# Editing a minibinder against an HD family hydrolase

The target is an HD family hydrolase from Enterobacterales, and the sequence used here may cover just one domain of the protein. Its binding site is a patch of helices and adjoining loops, where hydrophobic and aromatic side chains lie among acidic ones.

Target sequence: MSFIQTLSGKKFDYINSTIDDIDIEDIAGALSNICRFAGHLSEFYSVAQHSVMCSQLVAPEFAFEALMHDAAEAYCLDIPAPLKALLPDYRRIETRTDQLIRLKFGLPLDETYLVKYADLTMLATERRDLDIDDGSIWPILEGIPPTDLFEIHPLRPGQAFGLFINRFNELMELRQCAA

Starting minibinder, 94 residues: MSKKEIRRILKFLQEAIKHLQRLIREAKKEKDTPEIRELLREIEELKEEAEEAMKELEEAESDEELEEVDKISRKIAKKVFQVHLRFQKYKRRQ

Backbone model:
């Protein structure tokens, strides 16, 4: 058995799924319940909230990609990079899942460099605001300051879900009008 | 470099130019100050860089030329992100 049943009642098959098996409310629901940093934080902070805040750092042309950049984690979880490096079959499945999501929503199949910078800027900001700054140098953050545009105030799952869905709808309307 | 990667770079450059054009329009609506004049100059120069990169992408004939355009596009992406954030900070202070 290579599938899970999602919140909407759909079956997502890691091997055989298609774009028809992907649902934005399943994505928003799962991401709002997944804590970043594998839960090693003093309070809950979701992938959903992270994704919304990434989308706020970039122009509208890139905001939808930024919102959705971690959407595969709704099916594959937020696995730390050192662990992924030891799990090539997982990486293949995660990549397939990401490609399906990007195909469904009309996103570039490879991450845009600008969205990568937004993600790293959020990492620097999370380090500043979430009690995980140990004073050491993090090489991946070299030359990437946290943003001054906001401070992170962690949201509960229901709040993060609402925030994600509202941002998704807003950006989908903008994309439809620009098309 | 594959056709897929070339289309990805082109799409990025097109979207970047569109955004920079919007920033130029928005910056021209702001009060004429030294900070806005400097920001507008940087945005206009960056837009020209992105337009030149698109031309270089269209004219590229070798994998080496395509790789060079990809490198330039990565630098442009960083600058677009940075100038966008600078403009957002400026707007927030207003």

Nothing here is measured in a lab: structures are predicted, and each effect is judged by how the model rates the interface.

The starting binder meets the site with two helices. Helix 1 runs past target residues A59, E61, F62, L109 and D110. Helix 3 covers target L57, V58, Y113, L114 and Y117, and reaches D148 and L149. Each mutant is built on the best design so far, the incumbent, and compared with it.

## K89L

Binder K89, late in helix 3, forms a salt bridge with target D148. With leucine in its place, the mutant scores far above the starting design and becomes the incumbent.

L89 rests against both D148 and L149 of the target. An exposed salt bridge often contributes little because water competes for both charges, so nonpolar contact with L149 is plausibly the better use of this position.

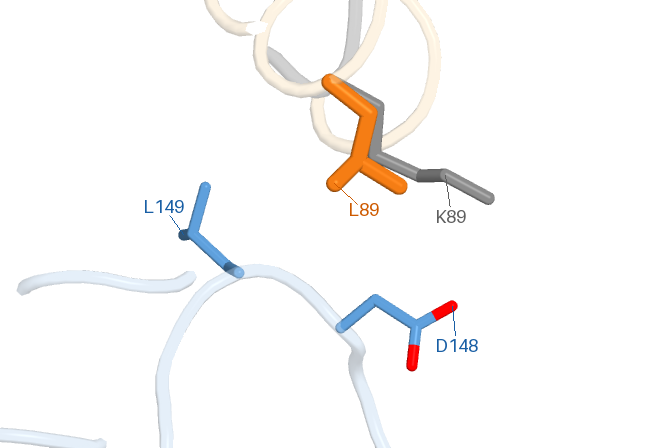
K89L beside target D148 and L149, with the old side chain in gray, the new one in orange and target residues in blue. Only one of the repeated predictions is pictured each time, with dashes for its possible hydrogen bonds; the text counts only contacts that most of the models share.

## R8K/Q88N

Binder R8 in helix 1 lies against target D110, while Q88 in helix 3 only grazes target L149. The pair of edits is strongly disfavored by the calculation, and neither is kept.

K8 still meets D110, and N88 settles against L149. These contacts do not explain the drop, and this mutant cannot tell us which edit causes it.

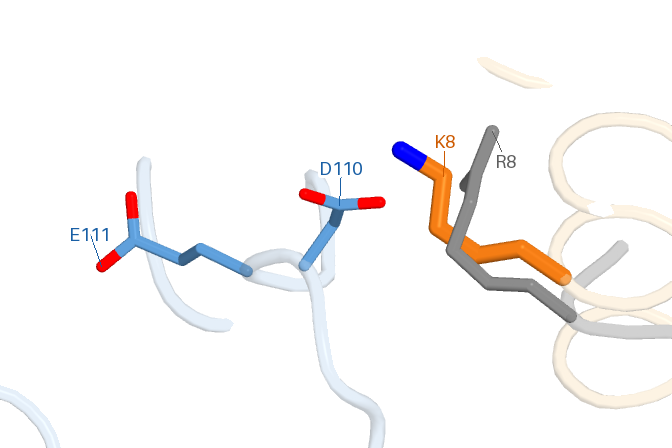
R8K with target D110 and E111.

## R74Q

In helix 3, binder R74 leans on target Y113 and hydrogen bonds to it. The glutamine mutant scores about level with the incumbent, which stays.

Q74 preserves both interactions, suggesting that a positive charge is not needed here.

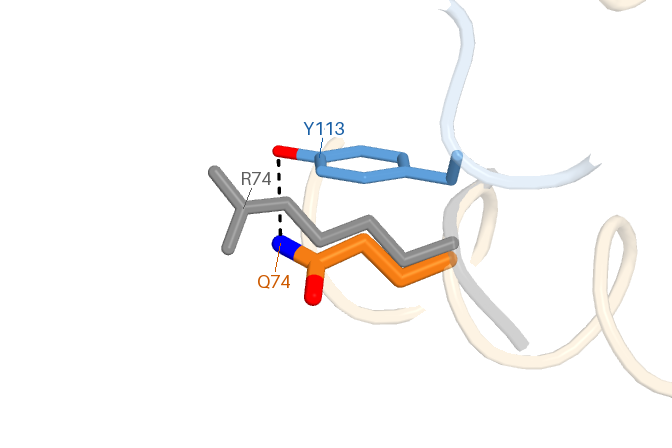
R74Q next to target Y113.

## A77G

The methyl group of binder A77, in helix 3, sits against target Y113 and L114. With glycine, predicted affinity is much lower, so alanine remains.

G77 hardly reaches target L114 and Y117, and binder F12 loses its contacts with target F62 and L114. Removing the methyl probably leaves a gap, and glycine's flexibility may also weaken the helix.

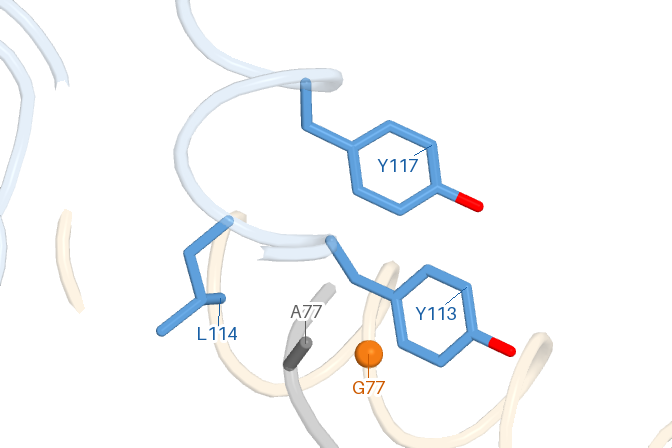
A77G among target Y113, L114 and Y117.

## K4R/R74M

Binder K4 in helix 1 makes a salt bridge with target D110, and R74 has its packing and hydrogen bond with target Y113. The double mutant is favored by the calculation, and both edits carry forward.

R4 keeps the salt bridge, hydrogen bonds to target Q99 and touches L109. M74 lies against Y113, whose hydrogen bond partner is now binder D70. Arginine's reach and methionine's fit against an aromatic ring could each help, but their contributions cannot be separated.

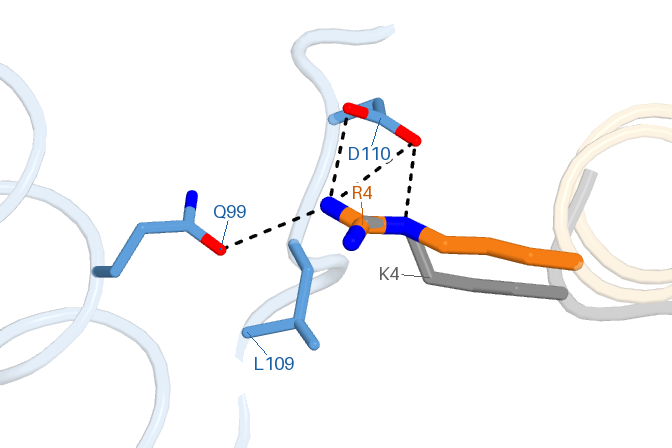
K4R with target Q99, L109 and D110.

## F12Y

Binder F12 in helix 1 nestles against target F62 and L114. Adding a hydroxyl makes the mutant much less likely to bind, by the model, and the edit is dropped.

Y12 contacts target T112 instead of those two partners. A likely reading is that the polar hydroxyl suits this hydrophobic spot poorly and displaces the ring.

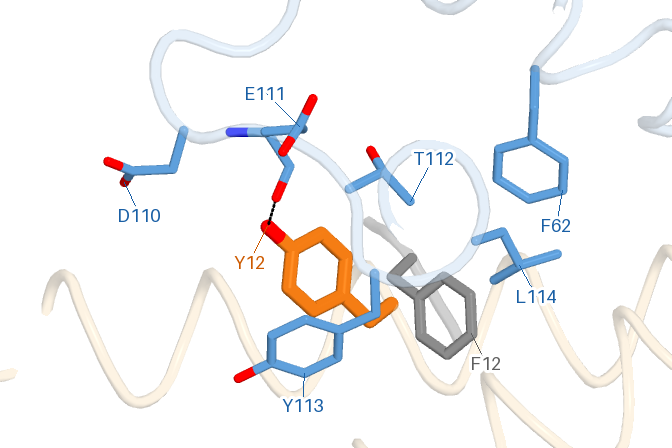
F12Y with target F62 and the stretch from D110 to L114.

## H19D

Farther along helix 1, binder H19 touches target A59 and E61 and hydrogen bonds to E61. The aspartate mutant scores far below the incumbent and is set aside.

D19 still touches A59, but the hydrogen bond is gone and its negative charge sits close to that of E61. Repulsion between the carboxylates is the probable cost.

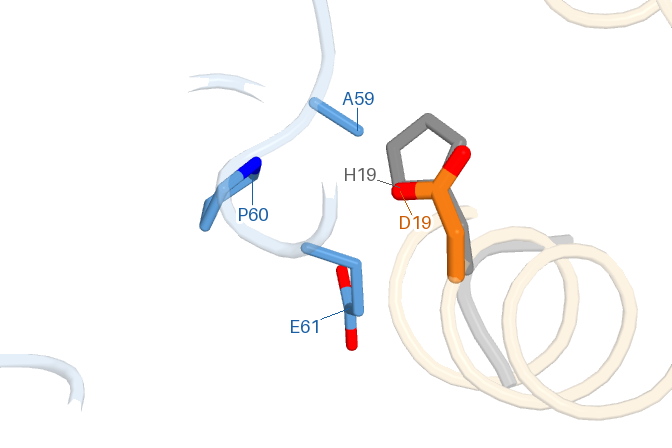
H19D near target A59, P60 and E61.

## A77L

This edit enlarges binder A77, which contacts target Y113 and L114. Predicted affinity is lower, and the incumbent holds.

L77 retains only Y113, and binder F12 leaves target F62. Taken with the glycine result, this suggests a space that a methyl fills well and a leucine crowds.

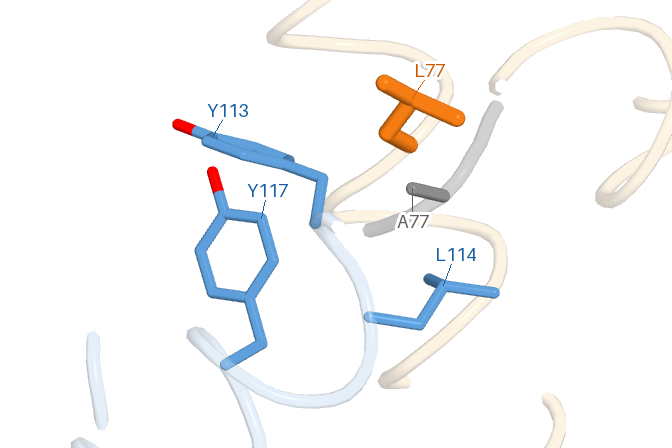
A77L among target Y113, L114 and Y117.

## K78A

Binder K78 in helix 3 lies along target Y117. Trimming it to alanine is disfavored by the calculation, so lysine stays.

A78 still touches Y117, so the contacts offer no clear explanation. Lysine's long aliphatic stem may simply cover more of the ring.

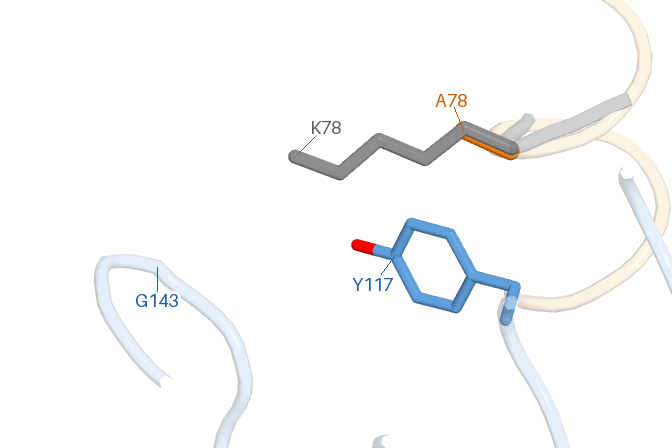
K78A with target Y117 and G143.

## M74E

Binder M74 rests on target Y113. With glutamate there, the mutant scores below the incumbent, and methionine is retained.

E74 also contacts Y113. Since arginine and glutamine perform alike at this position, the trouble may be specific to a negative charge beside the aromatic ring, although losing methionine's nonpolar surface could also matter.

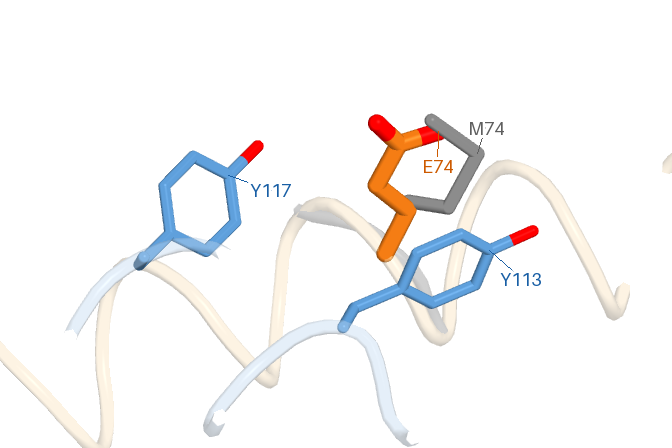
M74E beside target Y113 and Y117.

## H84L

Binder H84 in helix 3 sits against target V58 and A59. The leucine mutant is far less likely to bind, by the model, and is discarded.

The model cannot place this binder on the target with confidence, so there are no new contacts to interpret. Histidine's flat shape or its polarity may be important, but that is conjecture.

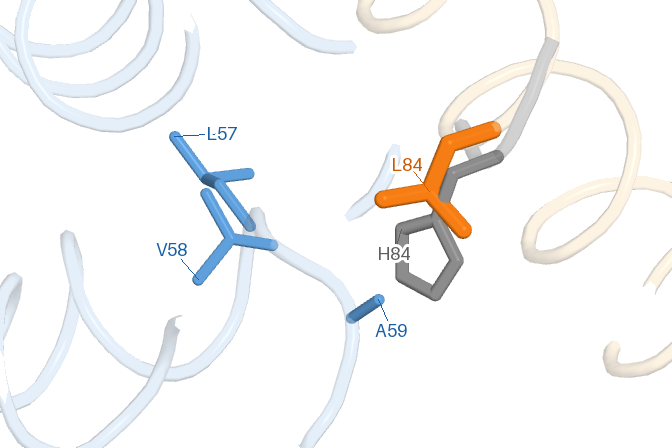
H84L with target L57, V58 and A59.

## R4Q/H84F

Binder R4 engages target Q99, L109 and D110, while H84 contacts target V58 and A59. Together these edits lower predicted affinity, and the incumbent is unchanged.

Q4 keeps only a glancing contact with D110. F84 covers L57, V58 and A59, while binder F12 loses target F62. The cost could come from the missing arginine interactions, from the larger ring shifting the interface, or from both.

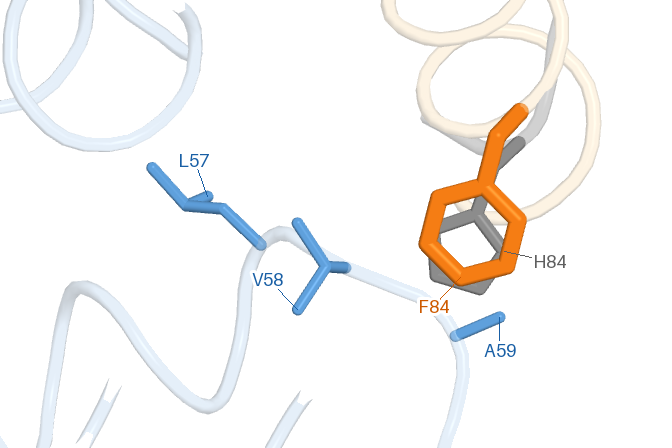
H84F with target L57, V58 and A59.

## H84Y/L89R

Both edits fall in helix 3, where binder H84 meets target V58 and A59, and L89 meets target D148 and L149. The calculation strongly disfavors the combination, and neither edit is adopted.

Y84 adds contact with L57 and a hydrogen bond to the V58 backbone. R89 forms a salt bridge with D148 but gives up L149. This resembles undoing K89L and may explain part of the loss, though the tyrosine's share is unknown.

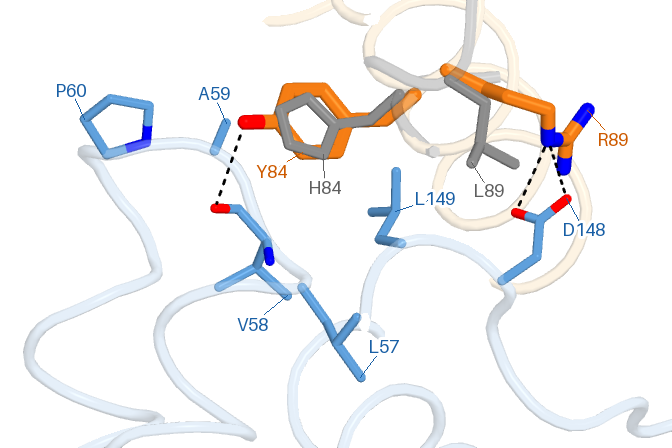
H84Y/L89R with target L57 through P60, D148 and L149.

## F81L

Binder F81 in helix 3 spreads across target L57, V58, L114, Y117, A118 and T121. The leucine mutant scores above the incumbent and replaces it.

L81 touches only Y117 and A118, but binder H84 gains a hydrogen bond to the target L57 backbone, and binder Q88 settles onto target L149. The smaller side chain may let helix 3 seat better. A residue with many neighbors is not necessarily the best fit.

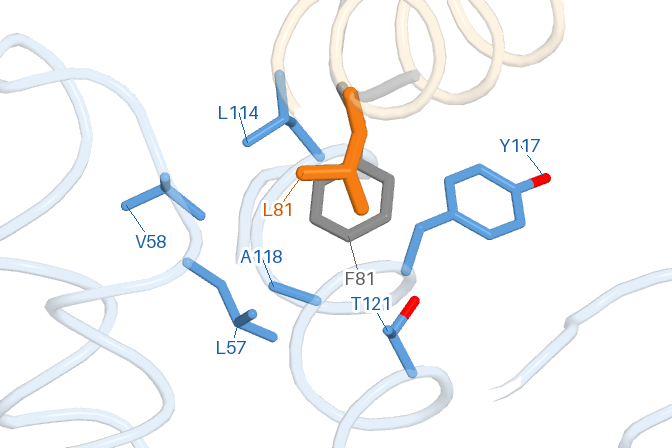
F81L amid target L57, V58, L114, Y117, A118 and T121.

## I9Q

Binder I9 in helix 1 has no consistent contact with the target. With glutamine, predicted affinity is higher, and this mutant becomes the incumbent.

Q9 hydrogen bonds to the backbone of target E111 and Y113 and lies against T112 and Y113. Its amide, both a donor and an acceptor, probably anchors helix 1 to this stretch. Nearby, binder R8 takes over the salt bridge to target D110 from R4, and F12 trades target L114 for P108. The gain comes even though binder E5 now approaches the like charge of D110.

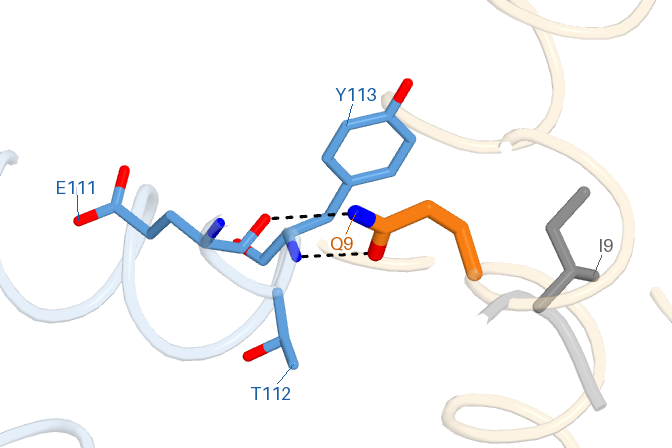
I9Q alongside target E111, T112 and Y113.

## R8K

Binder R8, now salt bridged to target D110, is changed to lysine with no accompanying edit. The mutant scores far below the incumbent, so arginine is kept.

K8 preserves the salt bridge, but binder Q9 loses its backbone hydrogen bonds and its contact with target T112. Charge alone seems insufficient, and arginine's length and broad guanidinium group may hold helix 1 in a suitable position. The same edit may have contributed to the R8K/Q88N result, although Q9 is absent there.

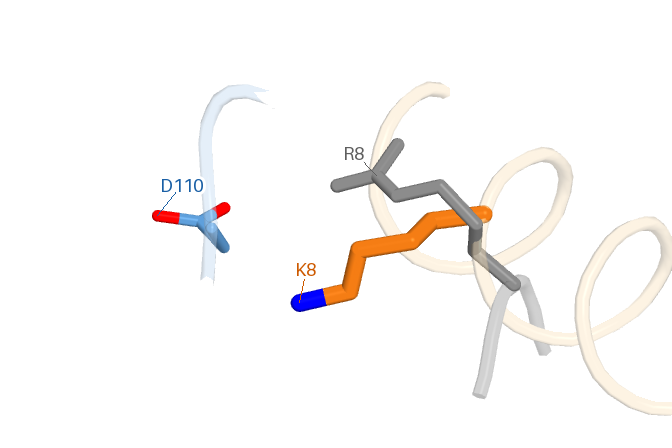
R8K facing target D110.

## L81V

Binder L81 contacts target Y117 and A118. Shortening it to valine makes the mutant less likely to bind, by the model, and leucine stays.

V81 touches L114 and Y117 but no longer A118. Valine may be too short, and its β-branching is less suited to a helix. With phenylalanine also scoring below leucine, an intermediate size appears to fit best.

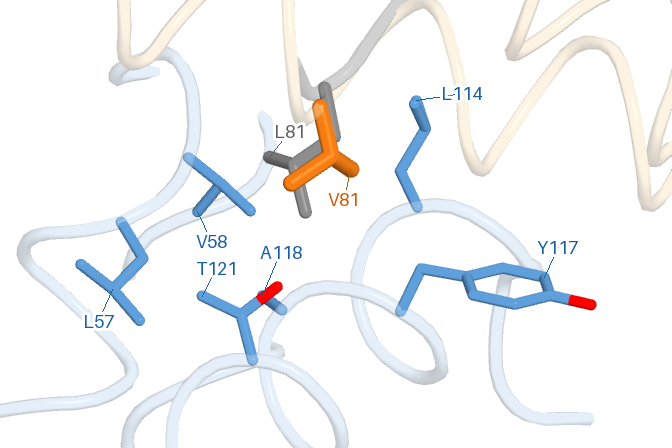
L81V amid target L57, V58, L114, Y117, A118 and T121.

## The final design: K4R/I9Q/R74M/F81L/K89L

The best design overall is the incumbent established by I9Q. It scores far above the start, and its interface is predicted with confidence.

Final sequence: MSKREIRRQLKFLQEAIKHLQRLIREAKKEKDTPEIRELLREIEELKEEAEEAMKELEEAESDEELEEVDKISMKIAKKVLQVHLRFQLYKRRQ

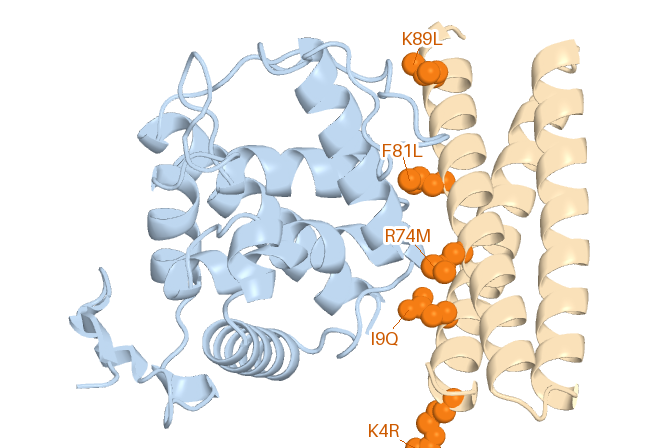
The whole final complex, with the target in pale blue, the binder in pale orange and side chains that differ from the start as orange spheres.

## What this target wants from a binder

Along binder helix 3, the predictions favor nonpolar side chains of carefully matched size. Against target Y113, Y117 and A118, that means methionine over glutamate at 74, alanine at 77 and leucine at 81, with the long lysine at 78 preferred to alanine. They also favor histidine at 84, beside target L57 to A59, and leucine at 89, where it reaches target L149.

On binder helix 1, they favor arginine at 8 for target D110, glutamine at 9 for the backbone of target E111 and Y113, and phenylalanine at 12 for target F62. Support for arginine at 4 is weaker, since it is never edited alone and is not among the final contacts.

The predictions argue against acidic binder residues at 19 or 74, tyrosine at 12, glycine or leucine at 77, valine at 81 and leucine at 84. They also warn against relying on a salt bridge alone: lysine forms one at both 8 and 89, yet predicted affinity is much higher with arginine at the first and leucine at the second.